Researcher: The target is the polymerase nucleotidyl transferase domain-containing protein from Vecturithrix granuli: MPDTLTILRELKQLLQAHFPGDIQDVVLFGSQAAGSARKDSDYDVLIVLKRDYTWKRKKALRYVCYDIGLKYDIFLDIKIISFNELHYTIQGKNPVFIQALEHGVFA

The starting nanobody, numbered sequentially along its chain, is: QVQLVESGGRLVQTGGSLRLSCAASGDTFNIYEMGWFRQAPGKEREFVAAIYWSVGITYYADSVAGRFTISRDNAKNTVALQMNSLKPEDTAIYYCAAERRLRYGGYYDYWGQGTQVTVSS

Computed backbone of the complex, before any changes:
């Protein structure tokens, strides 16, 4: 099994291939990013998109991520936010996004 | 499997308010997200609002943003939809739905039976 950063970079490449020009950041956070994870801990991943998205597009993004989860036999906990939501709406003030962007591992 | 039961739908006047509730039971450990969808007669089912199960991240359709609020009651495994400033075009059957994550990926949406909301002019 490749290391966590290698998996994260593969995920970003796959997302960029499926959603050209829309993937700003792919960020691992939580215990896997901090190196404190136990075996079988979830991989908390934040995906920052350049554009706003519909619920249908959010689902499509998750399905691409699930291919990586299947390939490496890992649990991915995917959180999605657009640039606009992050910077210009109350959603960007949620501590989960702040913590991920300040302390997470970027692909 | 997950079971979802909606409640709270009724007849209300234009401009009125209504609160829907959705109770989740069964294998709820891996729910990513719960949400509300609605379907008027002869129309496709459309998204209304969603909330991540573990944190308070919310999403809304443009047509309801600012009028509807989705919330979660951690103690009761329930999700609520507070609907304010109701309009006749909000008339629909409202469905609760959940997305689960499986170890190798997640994909199942679970759906309740629906609760009728009717907004009279």
């Amino acid at each position: 099994m490749p290391d966590t950063l290698t998996i994260l970079r593969e995920l970003k490449q796959l997302l960029q291939a499926h959603f050209p020009g829309d993937i700003q950041d792919v960020v691992l956070f939580g215990s896997q990013a901090a190196g404190s994870a136990r075996k079988d801990s979830d991989y908390d991943v934040l995906i920052v998109l350049k554009r706003d998205y519909t619920w249908k597009r959010k689902k499509a993004l998750r399905y691409v991520c699930y291919d990586i989860g299947l390939k490496y036999d890992i649990f991915l906990d995917i959180k999605i936010i657009s640039f606009n939501e992050l910077h210009y709406t109350i959603q960007g003030k949620n501590p989960v996004f702040i913590q991920a962007l300040e302390h997470g591992v970027f692909a | 499997q997950v079971q979802l039961v909606e409640s709270g739908g009724r007849l209300v006047q234009t401009g009125g308010s209504l609160r829907l509730s959705c109770a989740a039971s069964g294998d709820t450990f891996n729910i990513y997200e719960m949400g509300w969808f609605r379907q008027a007669p002869g129309k496709e089912r459309e998204f209304v609002a969603a909330i991540y199960w573990s944190v308070g991240i919310t999403y809304y359709a443009d047509s309801v943003a600012g009028r509807f609020t989705i919330s979660r009651d951690n103690a009761k495994n329930t999700v609520a939809l507070q609907m304010n400033s109701l309009k006749p075009e909000d008339t629909a059957i409202y469905y609760c739905a959940a997305e689960r994550r499986l170890r190798y990926g997640g994909y199942y949406d679970y759906w309740g039976q629906g609760t009728q909301v009717t907004v009279s002019s």

Modeller: All structures and binding outcomes here come from computational prediction rather than measurement.

Researcher: What is the expected outcome of N30->S, in the binder's CDR1?

Modeller: Binding is likely comparable to the starting design, so the mutation is not kept. Neither asparagine nor the smaller serine makes a lasting contact with the target.

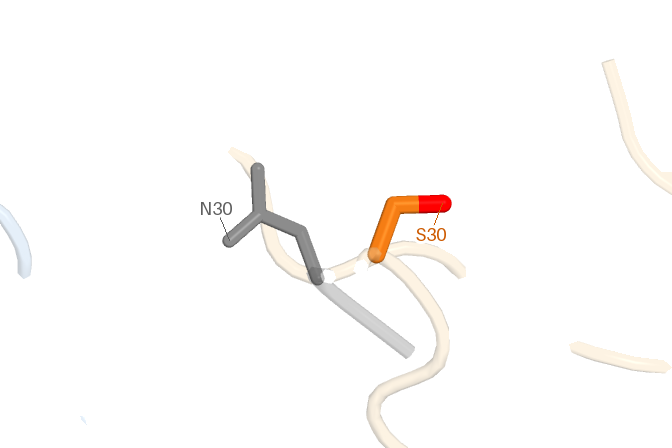
N30->S, with the old side chain gray and the new one orange; target residues, blue in other close-ups, are too distant to draw. Each close-up shows one of several predicted models, with close polar atoms joined by dashes; only those that persist from model to model count as bonds in the text.

Researcher: Would Y52->E, in CDR2, be a step backward or forward?

Modeller: A large predicted step forward, making this the best design so far. Tyrosine hydrogen-bonds to the backbone of target I78 and rests against K79, whereas glutamate has no steady partner. Elsewhere, binder E33 gains a hydrogen bond to target W55, binder I57 meets target Q91, and binder L102 meets target Y66, while some contacts go, including E33's salt bridge to target R62. Removing the ring may let the binder settle better, and an acid may suit the basic surroundings.

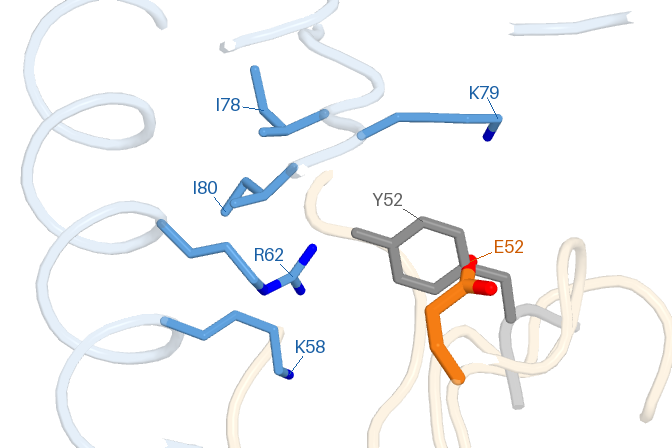
Y52->E, with target K58, R62, I78, K79 and I80.

Researcher: With E52 carried forward, does Y59->L in CDR2 make binding tighter or looser?

Modeller: Neither; it is predicted to bind about as well, and Y59 stays. Leucine still lies against target Y53 and W55 but gives up the hydrogen bond to Y53 and the contact with K58. Hydrophobic packing may be enough here, or new polar contacts elsewhere may compensate.

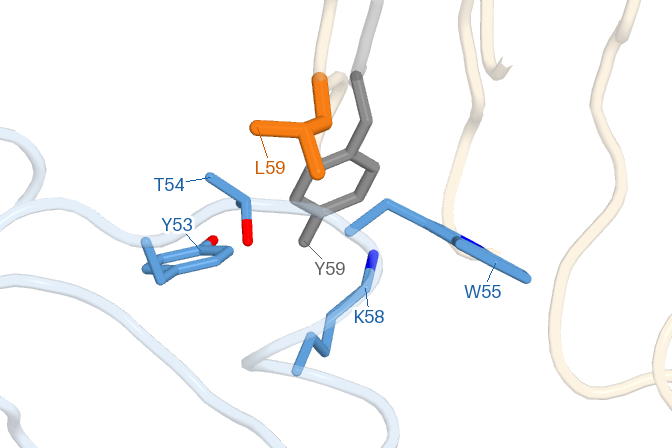
Y59->L, with target Y53, W55 and K58.

Researcher: Where does L102->I, in CDR3, stand against the best design so far?

Modeller: Level with it in predicted binding, so leucine remains. Leucine nestles against target R62 and Y66, while isoleucine only grazes Y66 and F75. New contacts, including a salt bridge from binder R103 to target D73, may offset the looser fit.

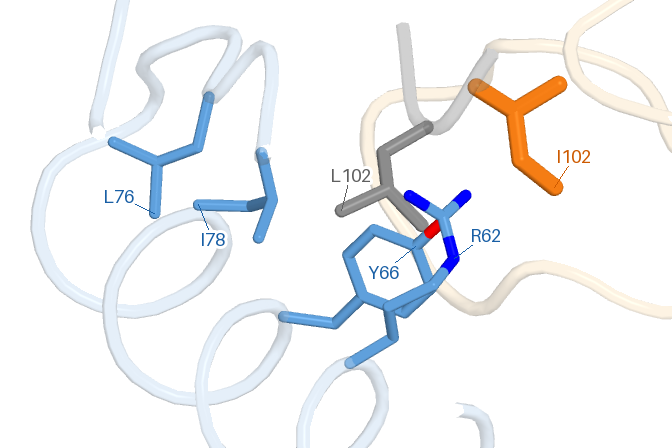
L102->I, with target R62, Y66, L76 and I78.

Researcher: What is expected of V55->P, in CDR2?

Modeller: Binding is likely impaired. Valine touches target N94 and F97, and proline keeps only F97. Proline also restricts the backbone and lacks an amide hydrogen, which may suit this loop poorly, even though binder E52 gains a salt bridge to target K58.

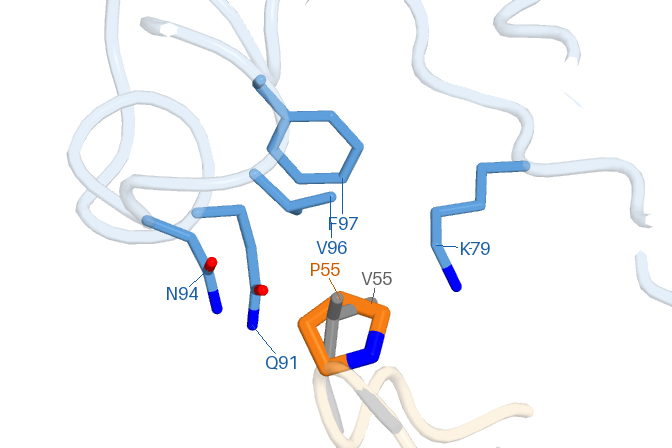
V55->P, with target N94, V96 and F97.

Researcher: Would V55->M be a step backward or forward?

Modeller: Backward, with weaker predicted binding. Methionine retains target N94 and F97 and adds V96, but binder Y59 loses its hydrogen bond to target Y53. The longer, flexible chain may alter how CDR2 sits, so touching more of the target need not help.

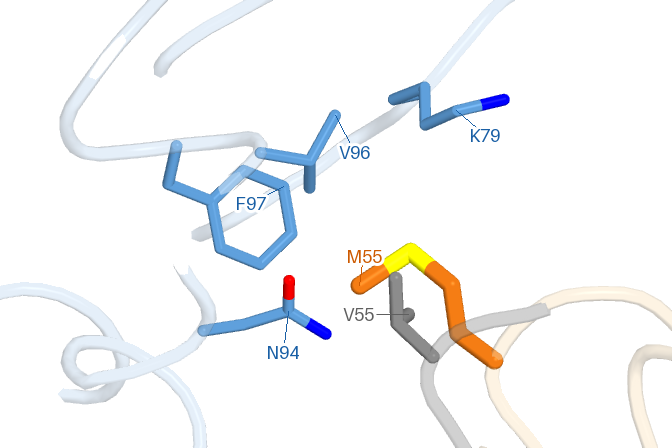
V55->M, with target K79, N94, V96 and F97.

Researcher: Does the design with R103->Y, in CDR3, bind more tightly or more loosely?

Modeller: About equally in the prediction, and arginine stays. Tyrosine preserves the packing against target F75 but loses arginine's salt bridge to D42 and hydrogen bond to the D40 backbone. Those polar contacts appear dispensable.

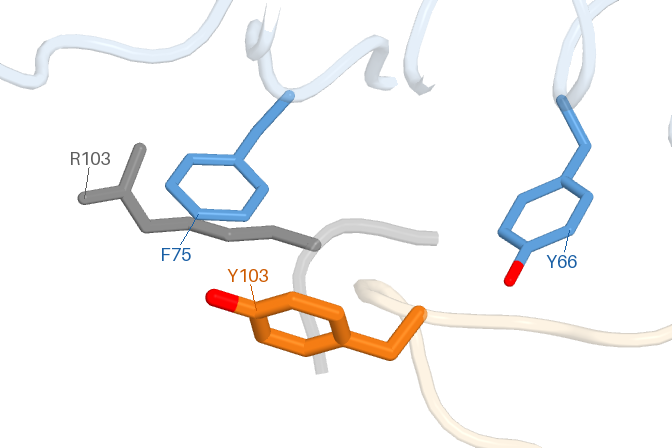
R103->Y, with the old binder overlaid on the new pose beside target Y66 and F75.

Researcher: Where does I57->F, in CDR2, place the binder?

Modeller: Behind the best design so far in computed binding. Isoleucine leans on target Q91, and phenylalanine reaches I81 and F97 as well. Binder E52 gains a salt bridge to target K58 while binder Y59 loses its hydrogen bond to target Y53, suggesting that the bulky ring nudges the loop into a poorer fit.

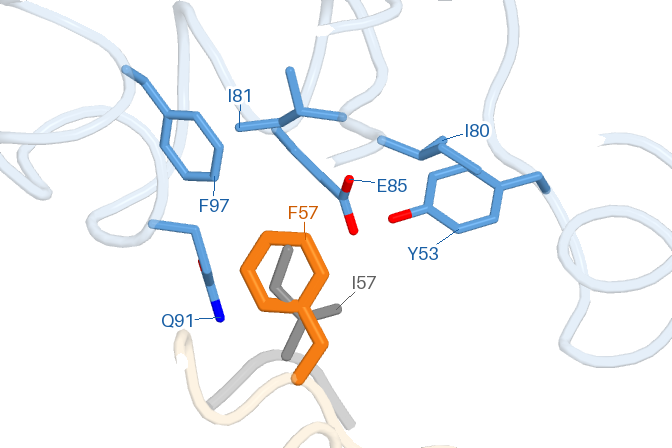
I57->F, with target Y53, I81, Q91 and F97.

Researcher: What outcome is expected for E99->R, in CDR3?

Modeller: Binding is likely much impaired. Glutamate forms salt bridges with target K59 and R62. Arginine instead puts a positive charge against R62, and the binder shifts position. Replacing attraction with repulsion is the probable cause.

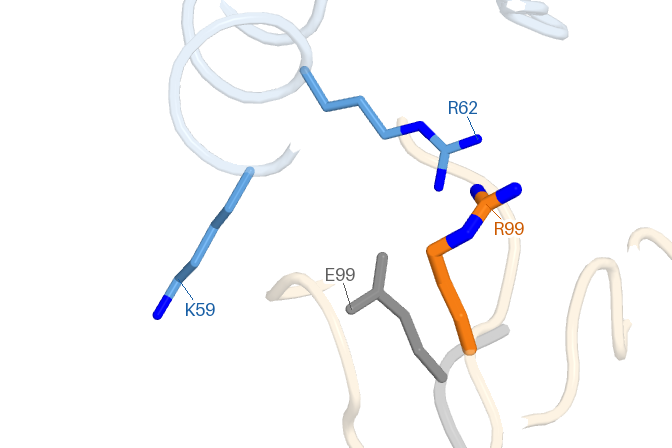
E99->R, with target K59 and R62.

Researcher: Is Y108->Q, in CDR3, a step backward or forward?

Modeller: A large step backward in predicted binding. Tyrosine lies against target W55, while glutamine finds no stable partner. The binder moves, and its L102 comes away from target R62 and Y66. The aromatic contact may help hold CDR3 in place.

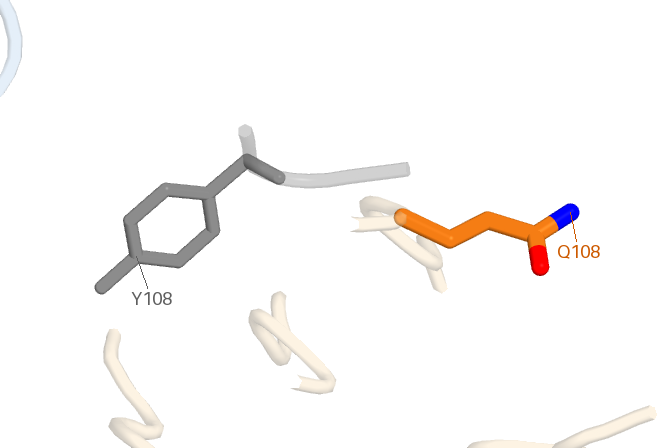
Y108->Q, with the old binder overlaid on the new pose and no target residue near enough to draw.

Researcher: Does R103->V tighten or loosen binding?

Modeller: Neither, by the prediction, so it is not adopted. Valine loses arginine's contacts with target D40, D42 and F75. However, binder L102 moves onto target F75 and binder Y104 takes over at target Y66, so the loop seems able to compensate.

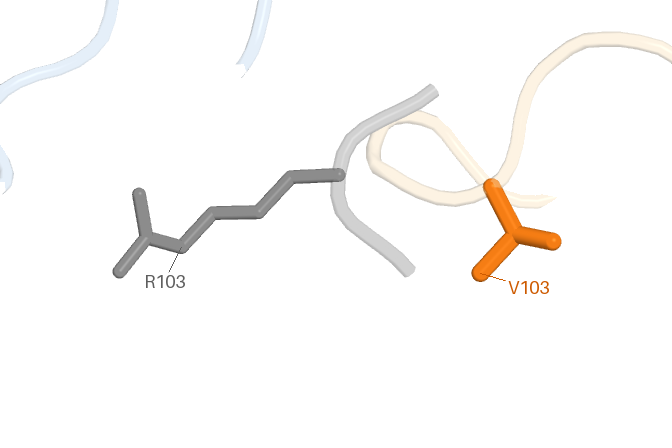
R103->V, with the old binder overlaid on the new pose and no target residue within drawing range.

Researcher: Where does Y108->R stand?

Modeller: Far behind the best design so far in modelled binding. Like glutamine, arginine fails to keep the contact with target W55. The pose changes and binder L102 again leaves target R62 and Y66. A long, charged chain apparently cannot stand in for the ring.

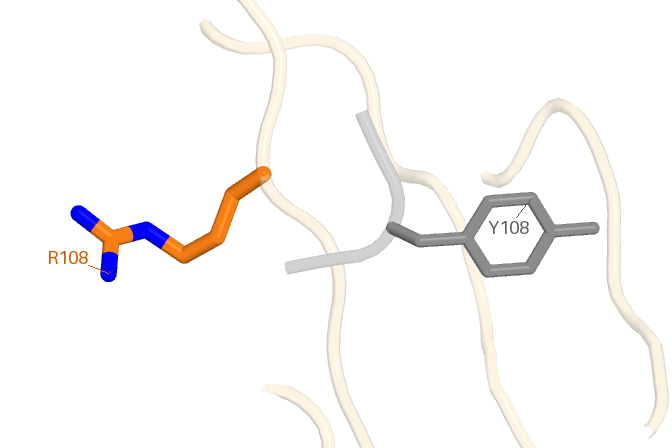
Y108->R, with the old binder superposed on the new pose and no target residue close enough to show.

Researcher: What is the expected effect of I57->L?

Modeller: Binding is likely impaired. Leucine keeps target Q91 and adds F97, but binder Y59 loses its hydrogen bond to target Y53, and binder L102 loses its packing. Since leucine and isoleucine are the same size, the position of the branch may matter.

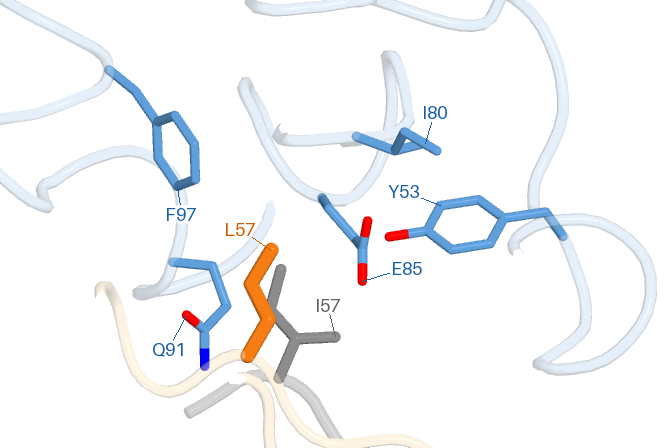
I57->L, with target Y53, Q91 and F97.

Researcher: Would E33->W, in CDR1, move the binder backward or forward?

Modeller: Far backward in predicted binding. Glutamate hydrogen-bonds to target W55 and pairs with the charge of K58. With tryptophan the binder cannot be placed reliably, so its contacts are unknown. Lost charge and added bulk are both plausible causes.

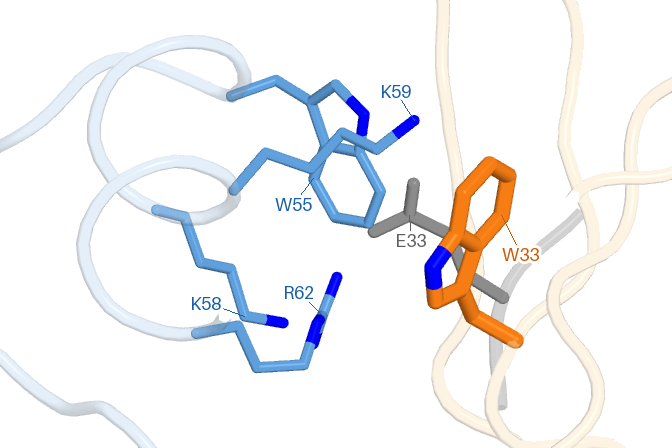
E33->W, with target W55, K58, K59 and R62.

Researcher: Does the V55->I design bind more tightly or more loosely?

Modeller: More loosely, as modelled. Isoleucine holds on to target F97 and trades N94 for K79 and V96, while binder I57 loses target Q91 and binder Y59 loses its hydrogen bond. Together with proline and methionine, this suggests a preference for valine's particular size and shape.

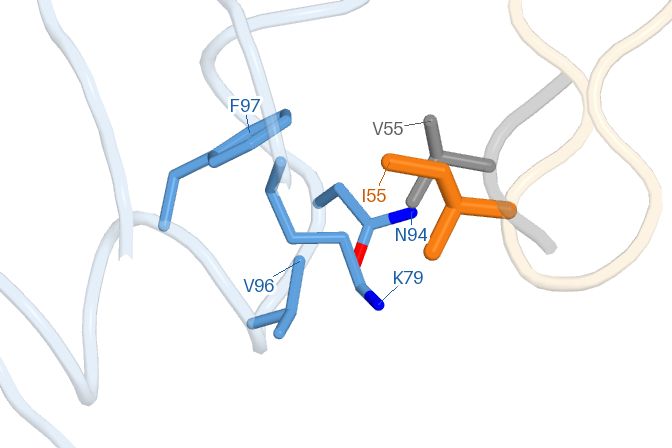
V55->I, with target K79, N94, V96 and F97.

Researcher: Where does N30->S stand now that the binder carries E52?

Modeller: Ahead in predicted binding, and it becomes the best design so far. Neither residue has a persistent target contact, so the contacts do not explain the gain. The same mutation makes little difference alongside Y52, suggesting that its effect depends on the rest of the binder.

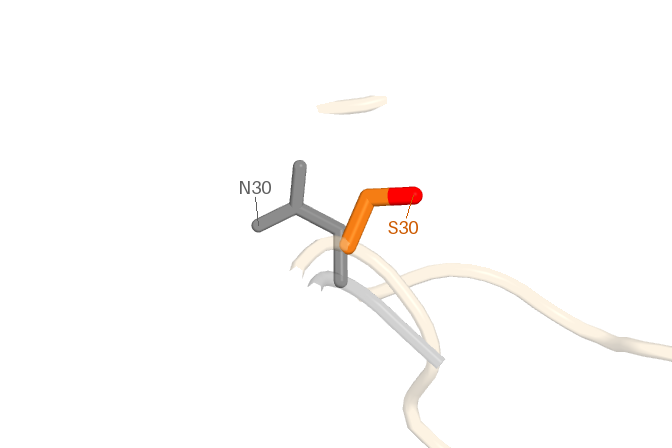
N30->S, with no target residue near enough to draw.

Researcher: With S30 and E52 carried forward, what is expected of Y108->T?

Modeller: Binding is likely much impaired. The short threonine loses target W55, the binder shifts, and its R100 backbone no longer hydrogen-bonds to target R62. Three different replacements now point to the value of tyrosine's broad ring.

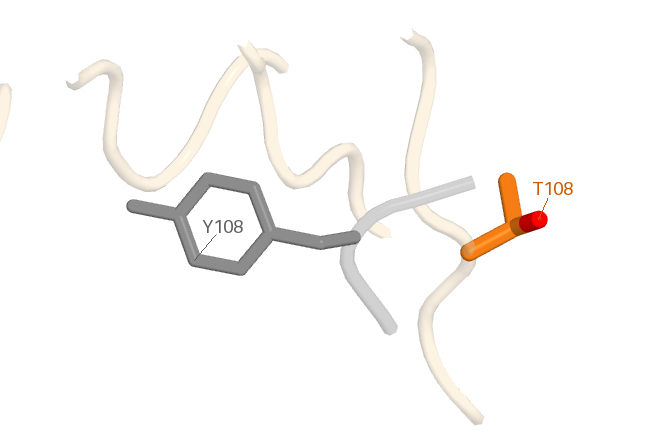
Y108->T, with the old binder overlaid on the new pose and no target residue in drawing range.

Researcher: Would Y32->L, in CDR1, be a step backward or forward?

Modeller: Backward; predicted binding worsens. Tyrosine rests against target R62, whereas leucine only brushes Y66 and D77. Binder R100 and L102 also lose their hold on R62. The ring may organize this patch in a way that new salt bridges from binder E33 and E52 cannot replace.

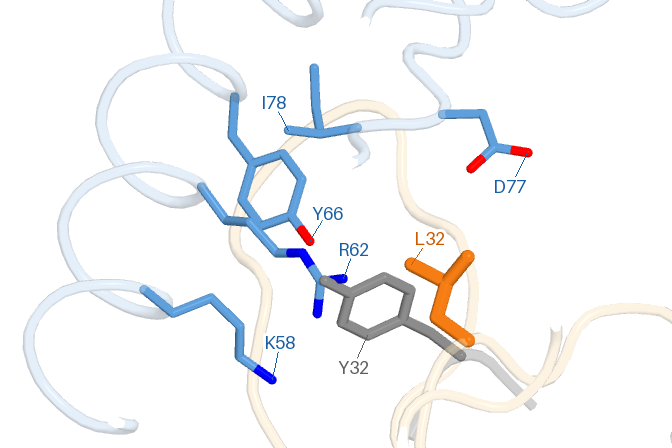
Y32->L, with target R62, Y66 and D77.

Researcher: Does R103->L give tighter or looser binding?

Modeller: Looser, in the prediction. Leucine contacts target Y66 in place of D40, D42 and F75, and binder L102 exchanges target R62 for F75. Valine loses arginine's contacts without penalty, so their loss alone is no explanation. Leucine may seat the loop differently, though this design also differs in carrying S30.

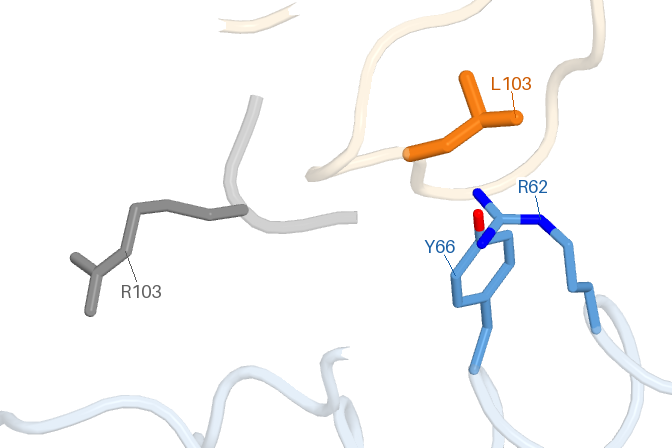
R103->L, with the old binder overlaid on the new pose beside target R62 and Y66.

Researcher: Which design is best overall?

Modeller: The one combining Y52->E and N30->S. It is predicted to bind far better than the start, with moderate confidence in the modelled interface. Its sequence is: QVQLVESGGRLVQTGGSLRLSCAASGDTFSIYEMGWFRQAPGKEREFVAAIEWSVGITYYADSVAGRFTISRDNAKNTVALQMNSLKPEDTAIYYCAAERRLRYGGYYDYWGQGTQVTVSS

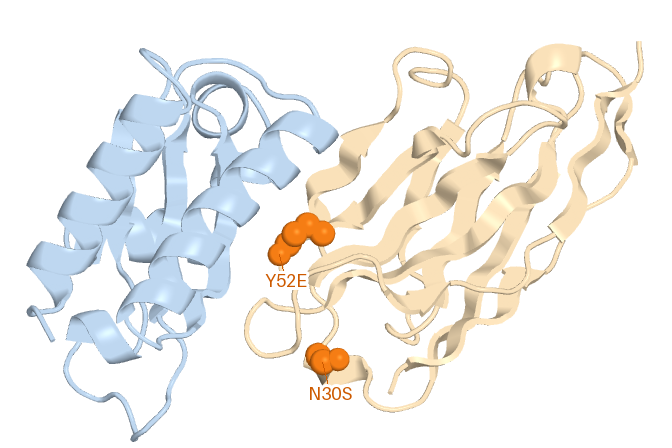
The whole final complex, with the target pale blue, the binder pale orange, and the side chains from N30->S and Y52->E as orange spheres.

Researcher: What does this target want from a binder?

Modeller: The predictions favor acids facing its basic helical surface, with binder E33 at target K58 and binder E99 at target R62. They also favor aromatic rings around target W55, supplied by binder Y108, Y59 and the framework's F37 and F47, and another, binder Y32, against target R62. In CDR2, the beta-branched V55 and I57 suit the patch around target Q91, N94 and F97. Glutamate is preferred to tyrosine at binder position 52 and, alongside it, serine to asparagine at 30, though neither makes a steady contact.

There is some latitude in the binder for leucine at 59, isoleucine at 102, and tyrosine or valine at 103, though leucine there fares worse. The predictions argue most strongly against reversing the charge at 99, placing tryptophan at 33 or removing the ring at 108. They also disfavor leucine at 32 and enlarging or reshaping the side chains at 55 and 57, even when that adds contacts.